# Mutating a minibinder against 7,8-dihydroneopterin aldolase

The binder covers a stretch of helix and its neighbouring loops on 7,8-dihydroneopterin aldolase, a folate-pathway enzyme, here from Actinomycetota. The surface mixes hydrophobic side chains with glutamates and arginines. All structures and binding outcomes below are computed predictions, not assay results.

Target: MSGVADRIALTGLRARGFHGVFPEERRDGQDFVTDVVVHLDVAPAAATDDLSLTVNYAEVAGAVLEVVTGEPVDLIETVAERIARSVLDSQPVAAAVDVTVHKPGAPIEADFADVAVTVSRSRP

Starting binder, 64 residues: GIKRYKVTIIKVNKDGEESRAMTGYAADLDDAFDLIRLLIQVTYQANYAEPDMSAYAEIEEVED

The predicted pose of the binder on its target:
Amino acid sequence: MSGVADRIALTGLRARGFHGVFPEERRDGQDFVTDVVVHLDVAPAAATDDLSLTVNYAEVAGAVLEVVTGEPVDLIETVAERIARSVLDSQPVAAAVDVTVHKPGAPIEADFADVAVTVSRSRP
Amino acid sequence: GIKRYKVTIIKVNKDGEESRAMTGYAADLDDAFDLIRLLIQVTYQANYAEPDMSAYAEIEEVED
């Protein structure tokens, strides 16, 4: 994991997508909710009040939206992985990222609120 | 295959150069317009450092 202590979180980004293994999911789509936690050292940005030294959260939101509304895949693990890669590739200040993808409308008969996966990725 | 609408957001910089900013898919035309609204907003927000940029959307019916 990263050696940095600070983080910036984007929570609850909702978008419709067609990911899933069931035909109904691929045909009808469903809402996915994504949380992204970027691990970084915020001190340089805070010391200088400089936007260029921190996370561009609109770009992170864009990365999430492009994957979630993009080409369907079978697994939310894959969705989360692609978002994590995109964030690390686009945000040079990020030491690591945690991406959680929620599937609140998953077609499961059990009585629970949500199905989610979290991936954690850092720079090599 | 399943018919969808592909939305592409094109960014235009101050020199008039175009590049692809974002792509997404929608099941029908109403959803495609909602997606355009969202992706255009995000494109402008993400490019706050380029105040002279603009963006527009293309819609294409596709079949996967």

The binder's first helix lies against target Ala58, Glu59, Leu65 and Thr69. Its second strand runs past target Glu66 and pairs backbone to backbone with Thr69, while binder Arg4 and Ala27 meet target Phe18. A script chooses the mutations, and each mutant is built on and compared with the template, the best design so far.

## L38M

Binder Leu38, in the first helix, packs against target Leu65. The L38M mutant should bind about as avidly as the template, which stays unchanged. Met38 keeps the Leu65 contact, although binder Met22 loses touch with target Glu66. One flexible hydrophobic side chain apparently substitutes for another here.

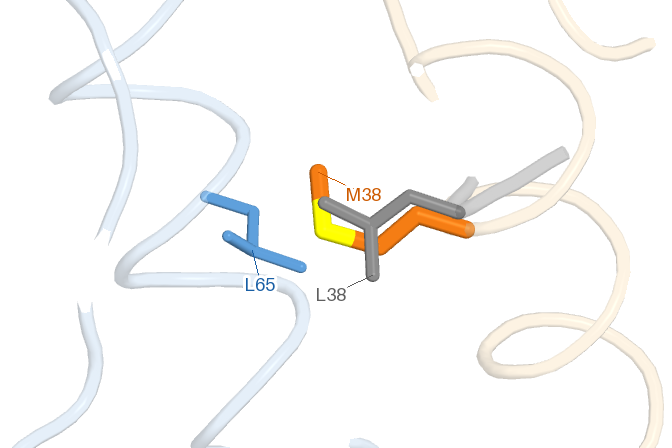
L38M beside target Leu65, with the old side chain gray, the new one orange and target residues blue. Dashes in these pictures mark polar contacts in a single prediction; the text goes by what most predictions agree on, which may be fewer bonds.

## L35D and A46L

In the same helix, binder Leu35 rests on target Thr69, while binder Ala46 packs against target Ala58 and Glu59 and hydrogen-bonds through its backbone to Asn56. Together the mutations are predicted to reduce affinity, and neither is kept. The complex has no reliable modelled arrangement. Aspartate may put a charge where hydrophobic packing is needed, or leucine may crowd alanine's niche.

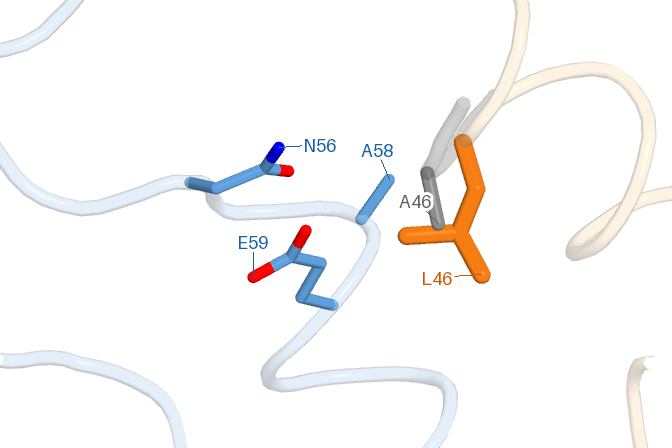
A46L with target Asn56, Ala58 and Glu59.

## R37E and S54T

Neither binder Arg37, in the first helix, nor Ser54, in the third strand, holds a steady target contact. Predicted binding versus the template is stronger, and this mutant becomes the template. Glu37 and Thr54 also stay off the interface, so contacts do not explain the gain. Threonine generally suits strands and might steady the fold.

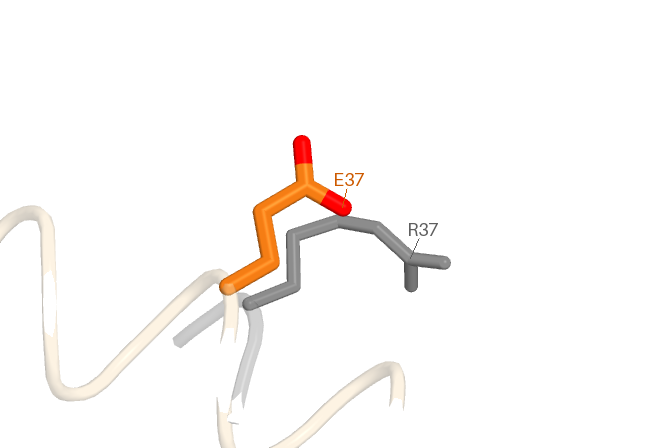
R37E, with no target residue near enough to draw.

## A27D and A46K

Binder Ala27 sits in a loop against target Phe18, and binder Ala46 meets target Asn56, Ala58 and Glu59. The sequence containing both mutations is modelled to bind far more loosely and is dropped. It cannot be placed on the target with confidence. Aspartate is a poor partner for an aromatic face, and lysine may be too long for position 46; either could be responsible.

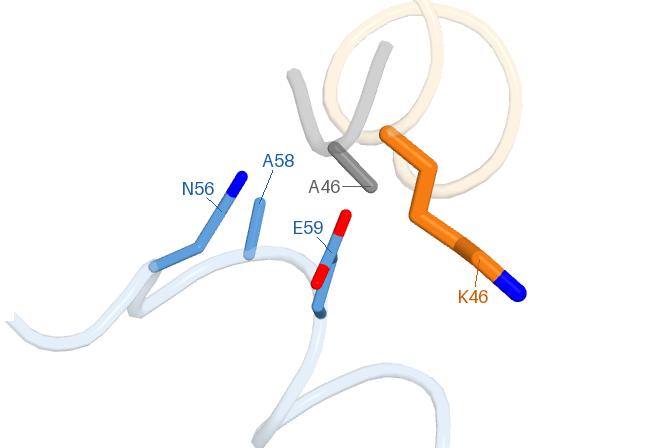
A46K with target Asn56, Ala58 and Glu59.

## T23S

Binder Thr23, in the second strand, only grazes target Glu66 and Thr69. With T23S, the binder's predicted hold tightens, and the mutation joins the template. Ser23 brushes the same residues just as lightly. Losing a methyl group might let the strand settle more comfortably, but the contacts show no clear cause.

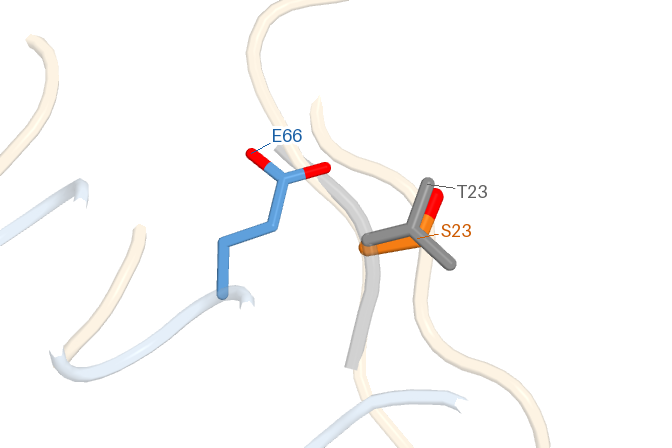
T23S beside target Glu66.

## I2E and S23H

Binder Ile2, in the N-terminal loop, packs against target Arg26 and Arg27, while binder Ser23 skims target Glu66 and Thr69. This mutant should bind far less avidly than the template and is set aside. Glu2 retains Arg27 but loses Arg26, with no salt bridge in return. His23 extends toward target Gly70 and Glu71 without packing firmly. Lost hydrophobic contact at position 2 or added bulk at 23 could account for the drop.

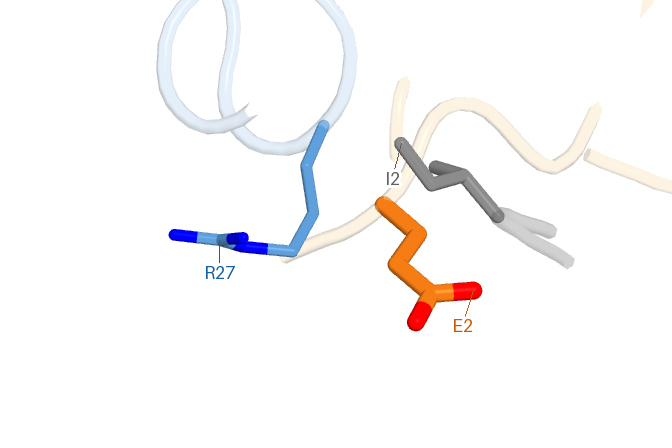
I2E beside target Arg27, with the old binder laid onto the new pose.

## G24L

Binder Gly24 lightly touches target Thr69, next to the backbone pairing made by binder Tyr25. G24L is predicted to reduce affinity sharply and is not kept. No dependable binding geometry emerges. Because this mutation stands alone, the loss belongs to it: leucine probably finds no room, either against the target or within the binder's own fold.

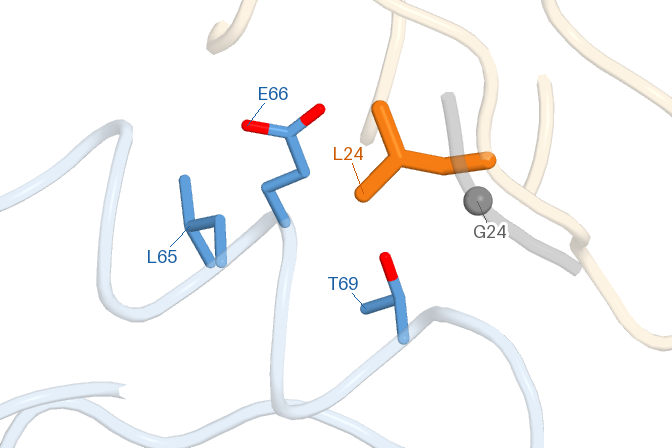
G24L with target Leu65, Glu66 and Thr69.

## Y5E and Q41S

Binder Tyr5, in the first strand, and Gln41, in the first helix, have no persistent contact with the target. Against the template, computed binding is stronger, and both mutations carry forward. Glu5 and Ser41 make no steady contacts either. Any benefit is presumably indirect and cannot be assigned to one of them.

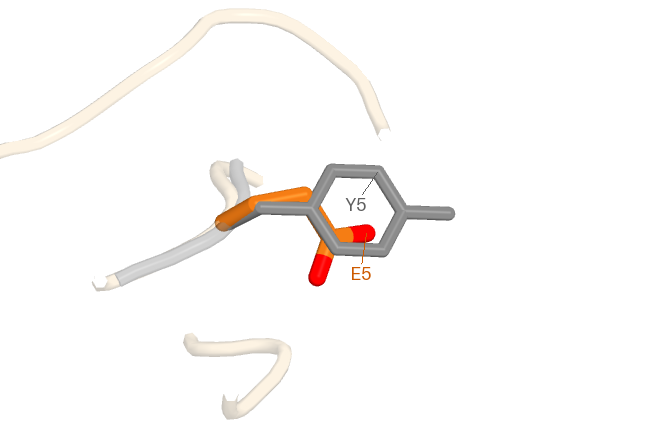
Y5E, with no target residue within drawing range.

## L38F and A46N

These mutations replace binder Leu38, which lies on target Leu65, and binder Ala46, which sits against target Asn56, Ala58 and Glu59. The resulting sequence is expected to bind much more loosely, so the template stands. The position of the binder becomes uncertain. Both side chains grow, which may keep the helix from lying flush against the target.

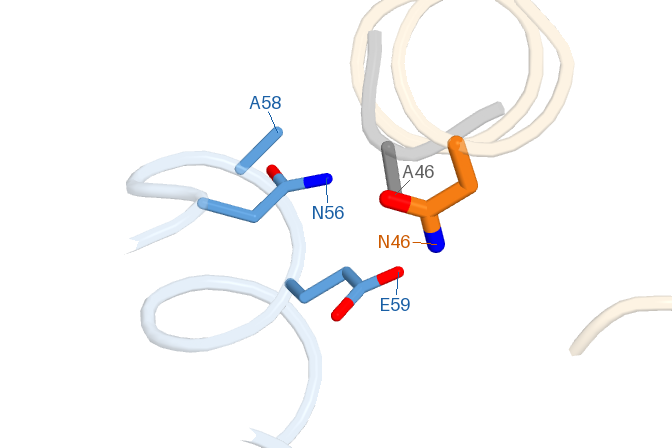
A46N with target Asn56, Ala58 and Glu59.

## L38E and A46R

The same binder residues change: Leu38 on target Leu65, and Ala46 beside target Asn56, Ala58 and Glu59. With this pair, the modelled hold loosens greatly, and it is discarded. Arg46 packs on target Glu59 and Gly62 and forms salt bridges with Glu59 and Glu66, but gives up Asn56 and Ala58. Glu38 hardly reaches target Leu65, and binder Tyr48 leaves target Leu51. The new charge pairs apparently cannot repay the lost close packing.

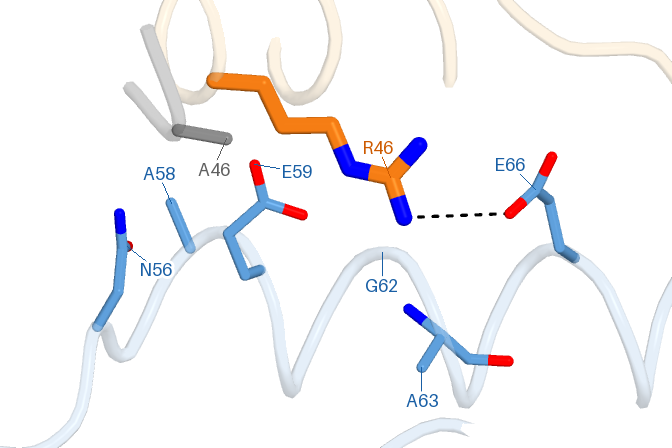
A46R with target Asn56, Ala58, Glu59, Gly62, Ala63 and Glu66.

## M22L and I36A

In the current template, binder Met22 of the second strand packs on target Glu66, and helical Ile36 has no steady target contact. This mutant should bind more avidly and becomes the template. Leu22 packs against both target Gly62 and Glu66, and binder Ser23 gains a backbone hydrogen bond to Glu66. Leucine may fit the flat spot over the glycine and draw the strand in, though Ala36 could contribute from outside the interface.

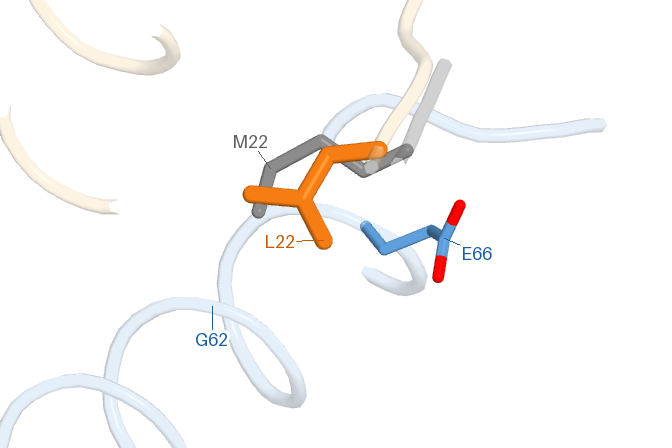
M22L with target Gly62 and Glu66.

## A26R and L38I

Binder Ala26, in the second strand, grazes target Phe18, and binder Leu38 contacts target Leu65. The pair is predicted to lower affinity substantially and is not retained. The model offers no trustworthy complex. Arginine might crowd Phe18 or be repelled by nearby target Arg16, while the β-branched isoleucine may suit the helix less well than leucine.

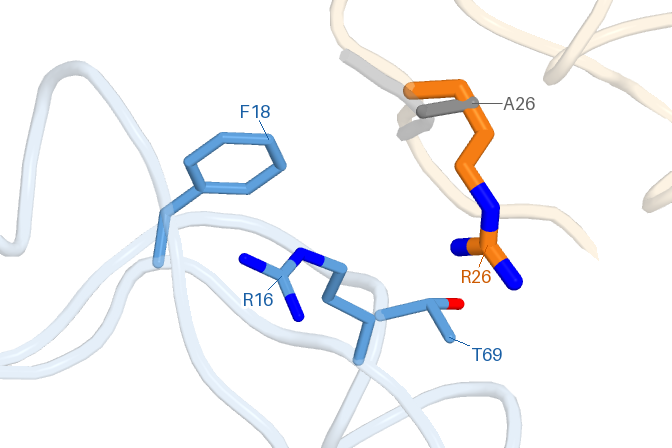
A26R with target Arg16, Phe18 and Thr69.

## R4D and L39Y

Binder Arg4, in the first strand, packs on target Phe18 and hydrogen-bonds to the backbone of target Arg26. Binder Leu39 packs on target Leu65. Predicted binding versus the template is far weaker, and the template is kept. Tyr39 still meets Leu65 and adds hydrogen bonds to its backbone and to target Thr69. Asp4, however, has no steady contact, binder Ile2 loses target Arg26, and binder Ala27 loses Phe18. Release of this edge of the interface is the likelier cause, though tyrosine is not tested alone.

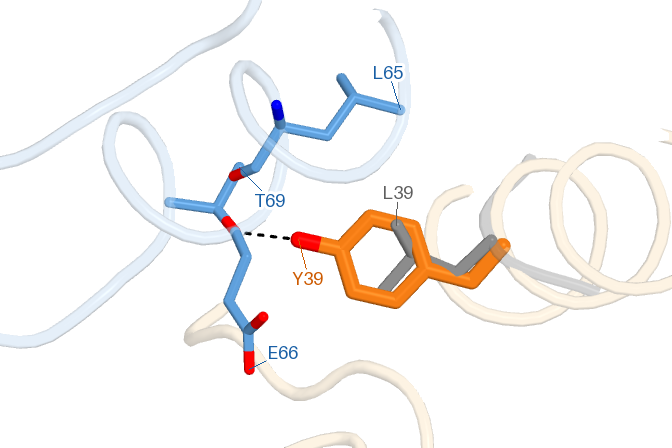
L39Y with target Leu65, Glu66 and Thr69.

## L22P and L39E

Binder Leu22 covers target Gly62 and Glu66, and binder Leu39 leans on target Leu65. The sequence carrying both mutations is computed to bind far more loosely and is dropped. Pro22 keeps only Glu66, and Glu39 merely skims target Leu65 and Thr69. Binder Arg20 loses its salt bridge to Glu66, Ser23 its hydrogen bond there, and Ile2 its packing on target Arg26. Proline plausibly distorts the strand, while glutamate removes hydrophobic cover from Leu65.

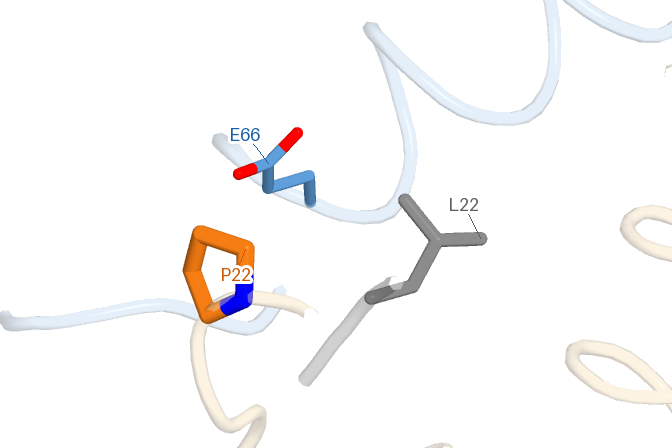
L22P beside target Glu66, with the old binder superimposed on the new pose.

## A27I and L38F

Binder Ala27 touches target Phe18, and binder Leu38 touches target Leu65. With these mutations the predicted hold loosens, and neither carries forward. Ile27 keeps Phe18 and reaches target Arg16 and Asp28, while Phe38 stays on Leu65. The contacts alone do not explain the loss; the larger side chains may fit with some strain.

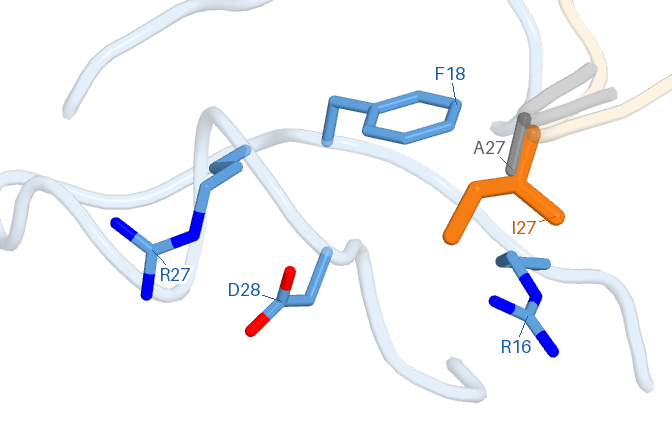
A27I with target Arg16, Phe18, Arg27 and Asp28.

## R4A and L22E

Binder Arg4 engages target Phe18 and the Arg26 backbone, while binder Leu22 lies over target Gly62 and Glu66. This mutant should bind far less avidly than the template and is not adopted. Its placement on the target is unresolved. Alanine cannot supply arginine's reach or side-chain hydrogen bond, and Glu22 would face the like charge of target Glu66, so both may contribute.

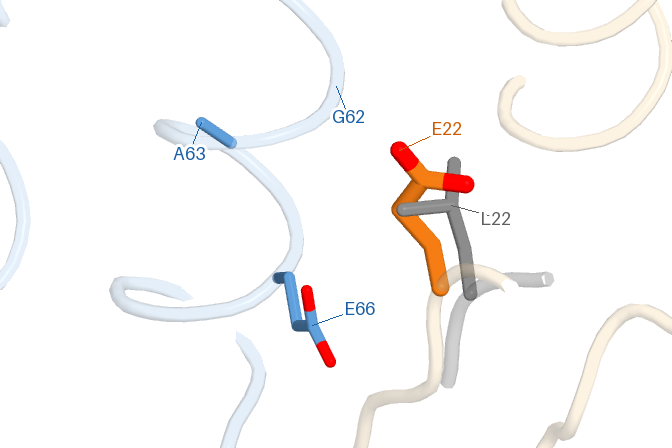
L22E with target Gly62, Ala63 and Glu66.

## The final design

The best design carries Y5E, M22L, T23S, I36A, R37E, Q41S and S54T. It is predicted to bind far better than the starting binder, with a confidently modelled interface.

Final binder: GIKREKVTIIKVNKDGEESRALSGYAADLDDAFDLAELLISVTYQANYAEPDMTAYAEIEEVED

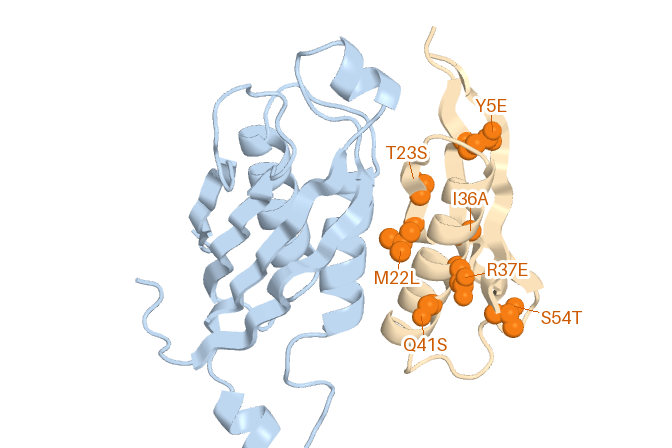
The final complex, with the target pale blue, the binder pale orange and side chains that differ from the start as orange spheres.

## What this target wants

The predictions favor hydrophobic binder residues along the target helix: leucines at 38 and 39 on target Leu65, with methionine tolerated at 38, Leu35 on target Thr69, and Leu22 over target Gly62 and Glu66. Binder Arg20 and the Ser23 backbone also engage Glu66, while binder Tyr25 pairs with the Thr69 backbone and hydrogen-bonds to target Glu71. At one edge, binder Ile2, Arg4 and Ala27 hold the patch formed by target Phe18, Arg26 and Arg27. At the other, binder Tyr48 covers target Leu51.

Small side chains are favored at binder positions 23, 24, 26, 27 and 46, although only 23 and 24 are tested by single mutations. Every mutant that enlarges Ala46 loses predicted affinity, always alongside a second mutation. The predictions also argue against acidic residues at the hydrophobic contacts, proline at position 22 and shortening Arg4. Extra salt bridges or hydrogen bonds do not rescue mutants that lose existing packing, whereas modest changes at or outside the interface can improve modelled binding.